Student: The target is a putative NUDIX family NTP pyrophosphohydrolase from Amnibacterium.

Target sequence: MPATEVLIGHMGGPFWAKKDAAAWSVPKGAVEGTEEPLDAALREFQEETGIAPPPPPYRDLGAERQRSGKTVRLYAVEADVDVEAFRPGTFTMTLRGRTFEVPELDRLRWVGLDEARDLLVVGQRPFLERL

Starting binder: PIRIALFEAYWLPPEDERLRRFFRRRRDGRWVLIFDDDDPRRRIIRDDFGVDPDGELTREDALNLVRALERR

A model of the two together, with the target as the first chain:
């Protein structure tokens, strides 16, 4: 059976930089206004990675309400993304009076599903079962 | 291998609601955690995120911690 790999990104910034297990995520974005959720996710894929999102067809993996009160919806596309093209998107954080730029994701990797289950944040792990 | 890119859209409650799930605001404008001493989230906050769970935070520092907790 062919192996499956997923593209994941290590979360950047002072809360995540030294963590590995449960410290990886997928590109993600808040839905703004009346924007369709797929459009938000595609926009943020590019903003966070600097890589154009792969073309359709997309699979809608559905939604989950998380314990934090956040609702998430994930999409999948079969594509071979060039991780060497990664250009991290950044945001400005002020923490304890100091201001600095933080990458949303600081590293991209292709990983197998078993490894992804350990690396991804807990809230995203159920979606690996829907691939 | 079969390679799959994943990407996420999410929705958050209004910012004040997000803060109040984890904090209460004191009259002086400082924010303090609402969790009891035996809540496992206090250990996570102290040990994993390096924040004093008994400390008083500015709104901005509290929101940064909320964002980190929400990404878990």
């Amino acid at each position: 059976m062919p192996a499956t790999e997923v593209l994941i990104g290590h979360m950047g910034g002072p809360f995540w930089a030294k963590k590995d297990a449960a410290a990886w995520s997928v590109p993600k974005g808040a839905v703004e206004g009346t924007e369709e959720p797929l459009d938000a996710a595609l926009r943020e894929f590019q903003e966070e990675t600097g890589i154009a999102p792969p073309p359709p067809p997309y699979r809608d993996l559905g939604a989950e309400r998380q314990r934090s009160g956040k609702t998430v919806r994930l999409y999948a596309v079969e594509a071979d993304v060039d991780v060497e093209a990664f250009r991290p998107g950044t945001f400005t954080m002020t923490l304890r009076g100091r201001t600095f730029e933080v990458p949303e994701l600081d590293r991209l990797r292709w990983v197998g599903l078993d490894e992804a289950r350990d690396l991804l944040v807990v809230g995203q792990r159920p979606f690996l079962e829907r691939l | 291998p079969i390679r799959i890119a994943l990407f996420e859209a999410y929705w958050l409650p209004p910012e004040d609601e997000r803060l109040r799930r984890f904090f209460r605001r004191r009259r002086d404008g400082r924010w303090v955690l609402i969790f009891d001493d035996d809540d496992p989230r206090r250990r996570i906050i102290r040990d994993d995120f390096g924040v004093d769970p008994d400390g008083e935070l500015t709104r901005e520092d509290a929101l940064n911690l909320v964002r980190a907790l929400e990404r878990r």

Tutor: Every structure and binding outcome here is predicted by computation, and none is measured.

Student: What does the binder mutation A5P do?

Tutor: A5, in the binder's first strand, makes a backbone hydrogen bond with target V77. The mutant comes out behind the starting design, our reference, in the prediction. Proline keeps that bond and touches target V77, A79, V81 and W110, but neighboring binder I4 loses its backbone bond to target L7. The rigid ring probably disturbs the strand pairing.

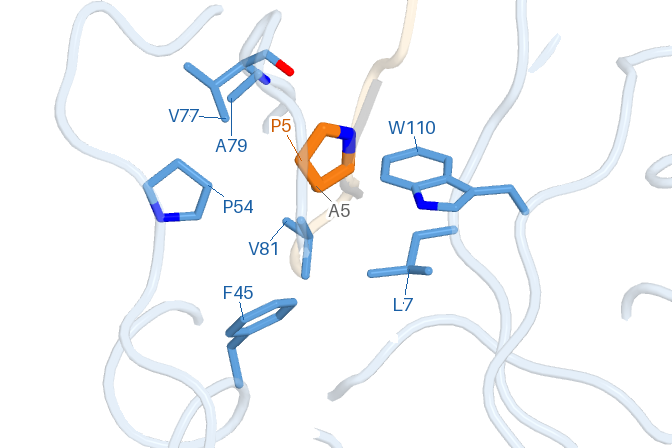
Binder A5P near target V77, A79, V81 and W110, with the old side chain gray, the new one orange and target residues blue. Each close-up shows one of several predicted models, with close polar atoms joined by dashes; a bond that most other predictions lack is treated as absent in the text.

Student: What about E8Q, further along that strand?

Tutor: Binder E8 lies against target K28, V72 and L74, hydrogen-bonds to Q124, and pairs its backbone with P27 and G29. The mutation is predicted to weaken binding greatly. Glutamine preserves the backbone bonds but loses the bond to Q124. It also removes a negative charge beside the target's positive K28, which likely contributes.

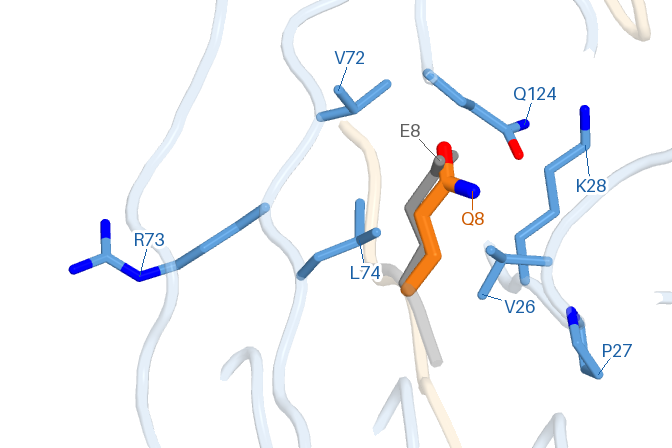
Binder E8Q among target K28, V72, L74 and Q124.

Student: And E8D?

Tutor: This replaces the same glutamate, beside target K28 and Q124, with a shorter acid. The prediction is about level, so the reference stays. Aspartate gives up target V72 but keeps the Q124 hydrogen bond and forms a salt bridge with K28. Charge seems to matter more here than length.

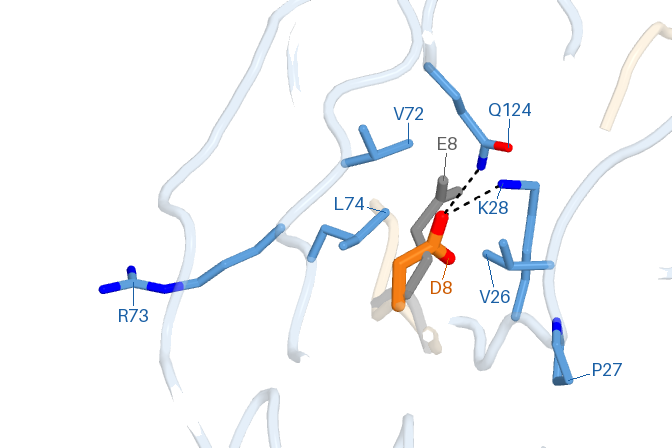
Binder E8D with target V26, K28, L74 and Q124.

Student: How does I2L/F7Y/E60R fare?

Tutor: Binder I2 touches target P2 and E78 and pairs with the backbone of target A3 and E5. Binder F7 fills a hydrophobic pocket that includes target L38, L42, F45 and Y58, while E60, in the binder's third helix, meets target T94. The calculation disfavors the combination. Leucine loses P2 and A3, tyrosine trades L38 for target P54, and arginine finds no lasting partner. Any of these could be responsible.

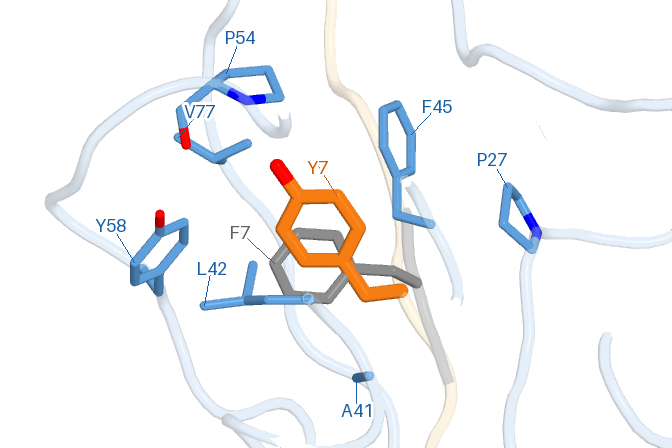
Binder F7Y among target A41, L42, F45, P54 and Y58.

Student: What happens with E8M?

Tutor: The glutamate next to target K28, V72, L74 and Q124 now becomes nonpolar. The predicted effect is negative. Methionine still touches all of them and adds target V26, but the hydrogen bond to Q124 is gone. Extra packing apparently cannot replace the acid, though it may be why methionine suffers less than glutamine.

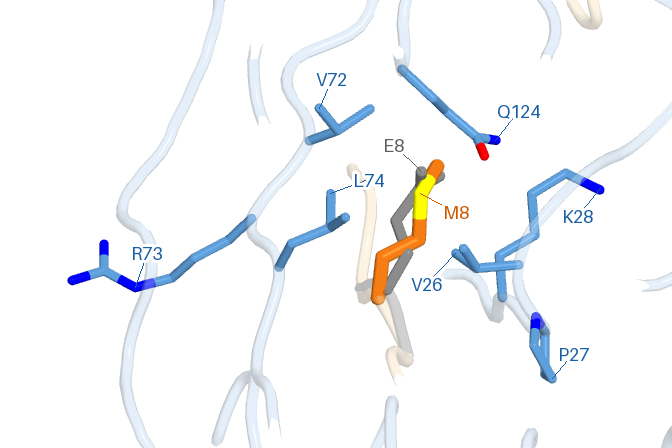
Binder E8M beside target V26, K28, V72, L74 and Q124.

Student: What does V51L do?

Tutor: V51 sits in a binder loop and only grazes target F15. This mutant comes out ahead in the prediction and becomes the reference. Leucine rests against target R96, while in the binder's second helix R41 gains target F15 and I44 gains P14 and F15. Some other contacts lapse, but the helices may settle better onto this patch overall.

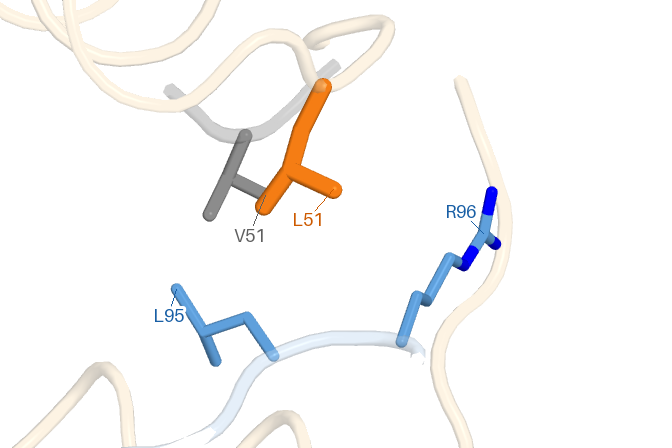
Binder V51L near target L95 and R96, with the old binder overlaid on the new pose.

Student: How about I44M?

Tutor: Binder I44 now leans on target P14 and F15. The calculation strongly disfavors the mutation. Methionine keeps F15 and exchanges P14 for target K19, and binder F49 loses a backbone hydrogen bond to target R98. A flexible, unbranched chain may seat the helix less well, but these contacts hardly explain so large a penalty.

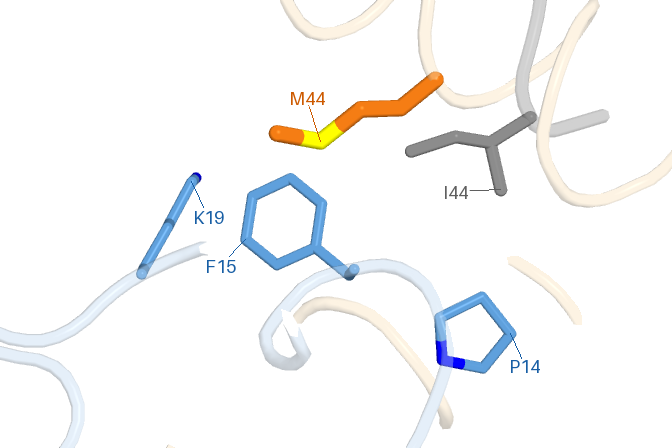
Binder I44M with target P14, F15 and K19.

Student: And A68F?

Tutor: A68, in the binder's third helix, touches target F15 and M93. Predicted binding is essentially unchanged, and alanine stays. The ring extends to target F91, F100 and V102, so there appears to be room for it, but more hydrophobic contact does not automatically make a better design.

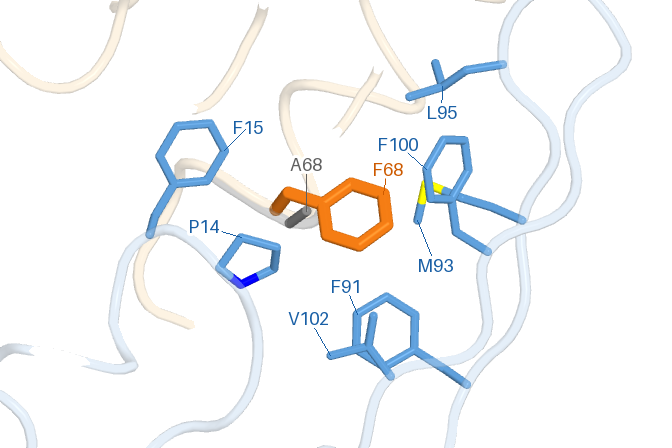
Binder A68F among target F15, F91, M93, F100 and V102.

Student: What comes of D61Q?

Tutor: Binder D61, in the same helix, nestles against target L95 and R96 and hydrogen-bonds to the R96 backbone. The mutant falls far behind in the prediction. Glutamine has no persistent target contact, and the binder's second helix loses contacts with target P14 and F15. The short aspartate probably anchors this region and helps position the helices.

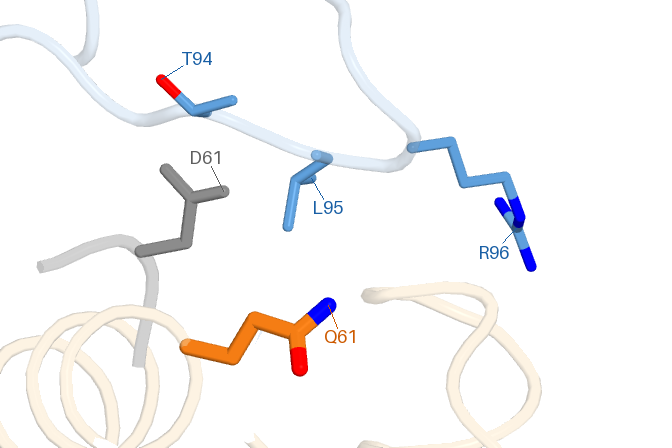
Binder D61Q beside target T94, L95 and R96.

Student: What about L51R?

Tutor: Binder L51 rests on target R96. The predicted effect is strongly negative. Arginine makes no stable contact, and binder R41 and I44 lose target F15 and P14, respectively. Repulsion from R96 is a plausible cause, along with the loss of leucine's packing.

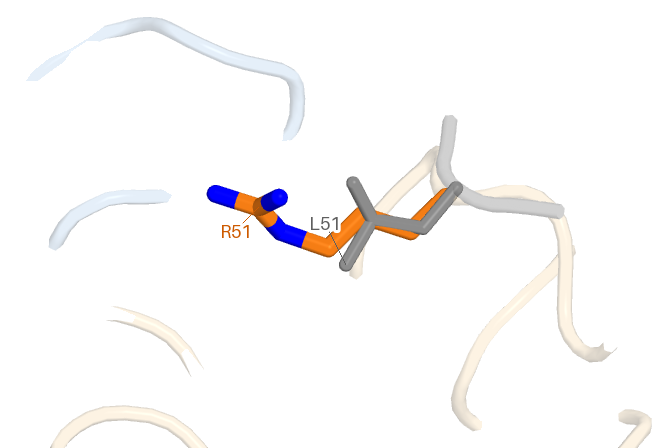
Binder L51R, with the old binder overlaid on the new pose and no target residue near enough to draw.

Student: How does R3A/E8D/L51I compare?

Tutor: Binder R3 forms salt bridges with target E5 and D80. In this reference binder E8 bridges to target K70 as well as bonding to Q124, and binder L51 meets target R96. Together the mutations are predicted to weaken binding. Alanine loses the salt bridges, aspartate bridges to target K28 instead and this time misses Q124, and isoleucine keeps R96 while adding target L95. E8D alone was neutral on an earlier reference, which casts suspicion on the others without settling it.

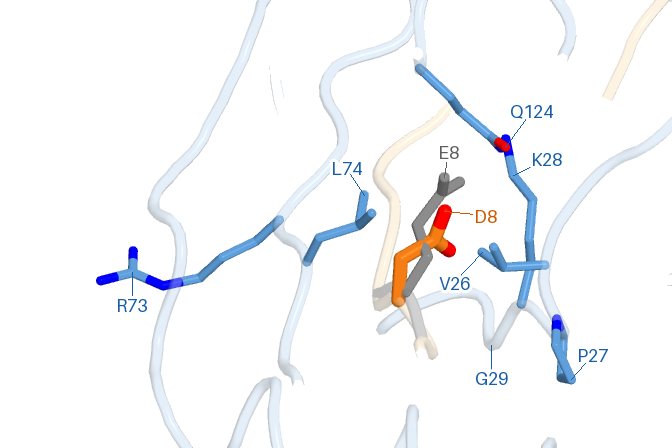
Binder E8D, from the combined mutant, near target V26, K28, L74 and Q124.

Student: What does A68E do?

Tutor: It puts an acid in place of the alanine touching target F15 and M93. The calculation shows no real preference, so the reference stands. Glutamate keeps both neighbors, suggesting that this position tolerates charge as well as bulk.

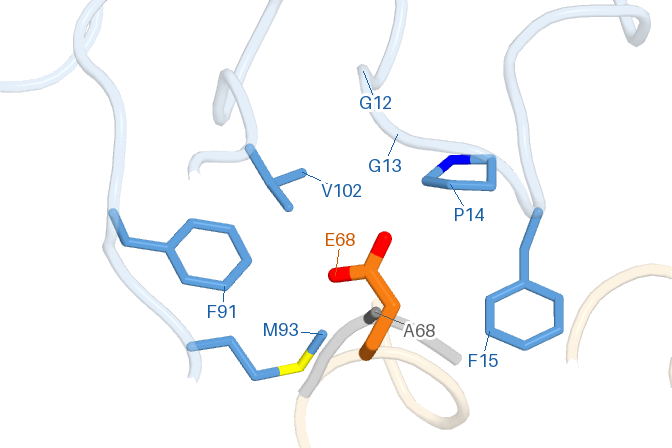
Binder A68E with target F15, F91 and M93.

Student: And R21E?

Tutor: R21, in the binder's first helix, touches target S68. Reversing its charge leaves the prediction about where it was, and the mutation is not kept. Glutamate has no regular contact with the target, so the S68 contact probably contributes little.

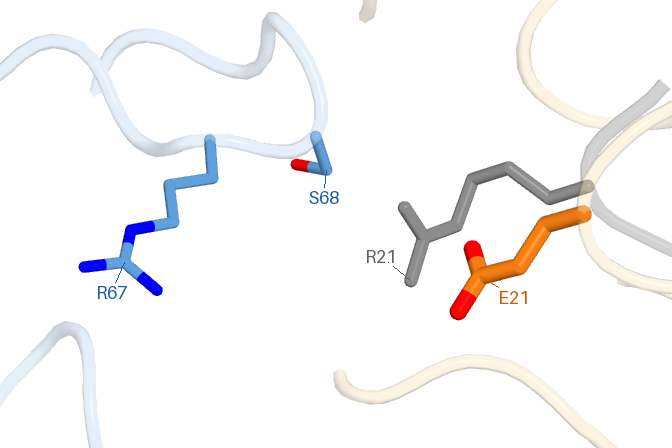
Binder R21E near target R67 and S68.

Student: What happens with D61P?

Tutor: This again replaces the aspartate that touches target L95 and bonds to the R96 backbone. Binding is predicted to weaken sharply. Proline holds neither contact, and the binder's second helix again loses some contact with target P14 and F15. Proline may strain its helix, but since glutamine fares similarly, losing the aspartate is the simpler explanation.

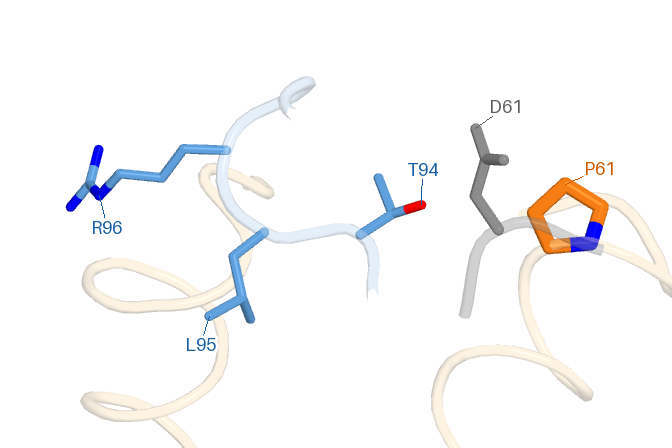
Binder D61P beside target T94, L95 and R96.

Student: How about R3F/A5K/L69V?

Tutor: Binder R3 bridges to target E5 and D80, binder A5 pairs with target V77, and binder L69, in the third helix, touches target F15. This mutant is heavily disfavored by the calculation. Phenylalanine stays beside the acids without salt bridges, lysine lies among the nonpolar target residues L7, F45, P54 and V81, and valine keeps F15. Lost charge pairing and a partly buried lysine are both plausible costs, but neither is isolated.

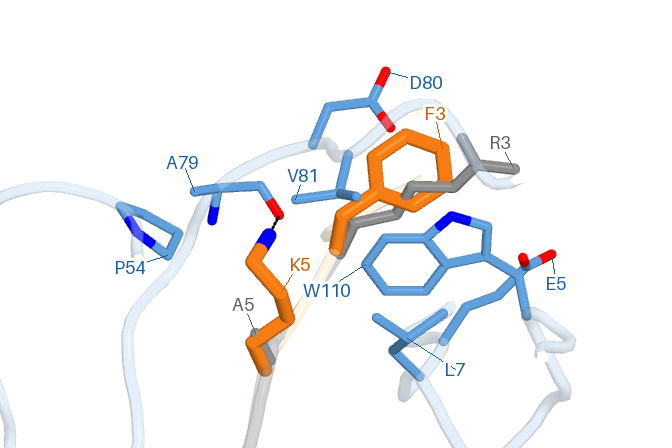
Binder R3F/A5K with target E5, L7, D80, V81 and W110.

Student: What about A5D/I44L/A68L?

Tutor: Binder A5 bonds to the backbone of target V77, binder I44 touches target P14 and F15, and binder A68 meets target F15 and M93. The predicted effect is roughly neutral, and none is carried forward. Aspartate keeps the backbone bond, L44 retains only F15, and L68 adds target F91 and V102 plus a backbone bond to W16. Gains and losses could be cancelling. Since L44 also gives up P14, that loss alone is unlikely to explain I44M.

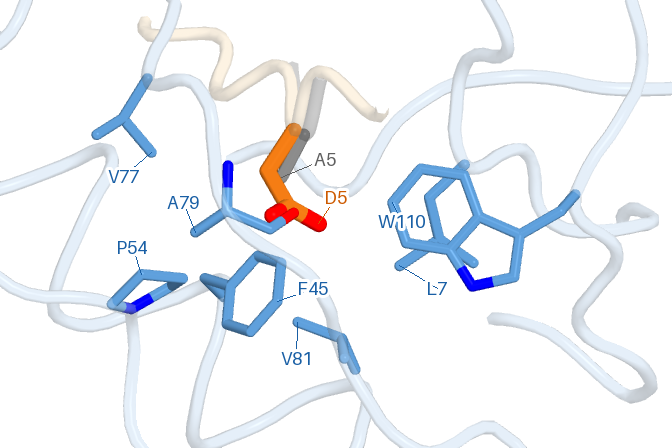
Binder A5D near target L7, F45, V77 and A79.

Student: What does D48Y do?

Tutor: D48, in the binder's second helix, touches target P14. The mutation is predicted to strengthen binding, and it joins V51L in the reference. Tyrosine keeps P14 and reaches target F100, and an aromatic ring likely suits these nonpolar neighbors better than an acid does. Binder R72 also gains a salt bridge with target E104 and a backbone bond to target K70.

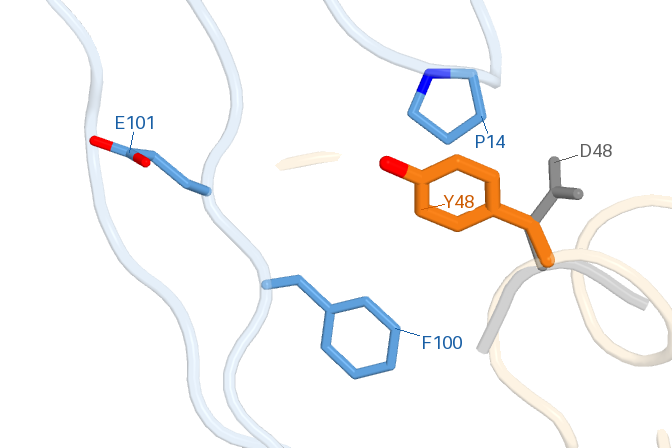
Binder D48Y with target P14, F100 and E101.

Student: How does N64S/A68G/L69M fare?

Tutor: All lie in the binder's third helix. N64 hydrogen-bonds to the backbone of target T94, A68 touches target F15 and M93 and now has a backbone bond to W16, and L69 lies against F15. The calculation favors this mutant, which becomes the reference. Serine keeps the T94 bond and adds target L95, glycine retains only the W16 bond, and methionine stays on F15. Binder L51 also reaches L95. Smaller residues at 64 and 68 may let the helix sit closer, but no single mutation can take the credit.

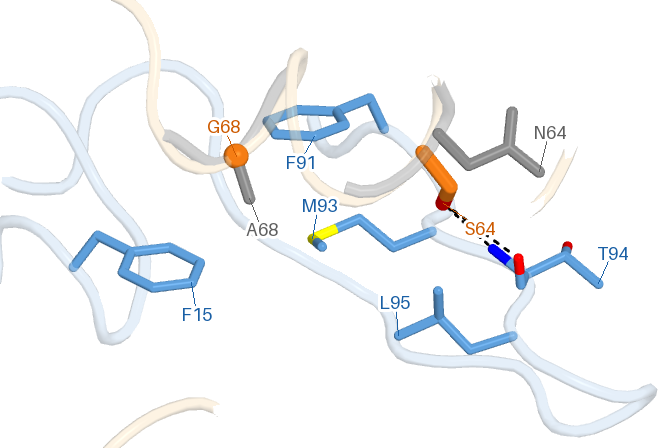
Binder N64S/A68G near target F15, M93, T94 and L95.

Student: And L6V?

Tutor: L6, in the binder's first strand, touches target V6, V26 and A76. The mutant comes out about even in the prediction, so leucine stays. Valine keeps V26 and picks up target L74 in place of the others, suggesting that either hydrophobic side chain can serve.

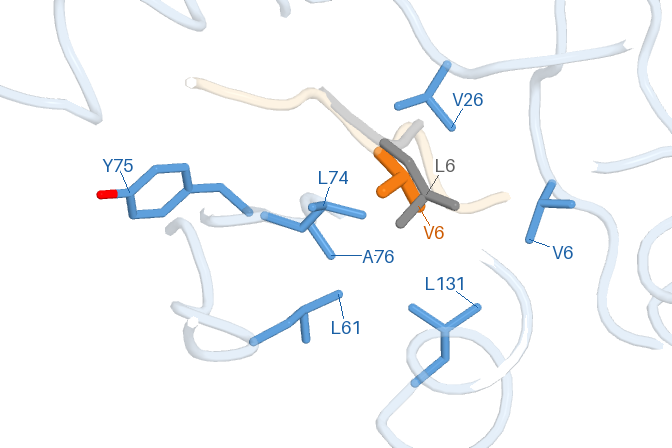
Binder L6V among target V6, V26, L74 and A76.

Student: Which design is best overall?

Tutor: The one carrying D48Y/V51L/N64S/A68G/L69M. It comes out far ahead of the start in the prediction, and its interface is modelled with confidence.

Final binder: PIRIALFEAYWLPPEDERLRRFFRRRRDGRWVLIFDDDDPRRRIIRDYFGLDPDGELTREDALSLVRGMERR

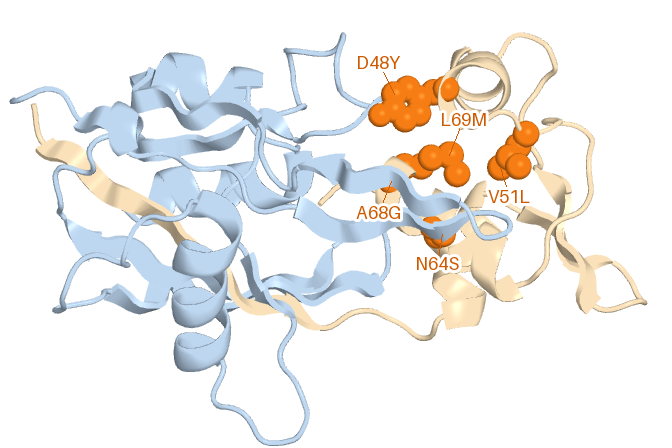
The whole final complex, with the target pale blue, the binder pale orange and the side chains that differ from the start as orange spheres.

Student: So what does this target want from a binder?

Tutor: The predictions favor keeping a long strand, binder residues 2 to 11, paired with the target's backbone. It presents hydrophobic side chains at I2, I4, L6, F7, Y10 and W11, with F7 in the pocket around target L42 and F45. Binder position 8 prefers an acid near target K28 and Q124. Binder R3 complements target E5 and D80, though its replacements appear only in combinations.

The gains all come from mutations in the helical part of the binder, which covers target P14, F15 and the stretch from M93 to F100. There the predictions favor tyrosine at binder position 48, leucine at 51, aspartate at 61 to bond with the backbone of target R96, and isoleucine or perhaps leucine at 44. Binder S64, G68 and M69 are favored as a set. Positions 6, 21 and 68 tolerate the single substitutions tried.

The calculations argue against proline at binder position 5, uncharged residues at 8, methionine at 44, arginine at 51, and glutamine or proline at 61. Adding contacts is not enough by itself: the favored designs also preserve the strand pairing and the acids at 8 and 61.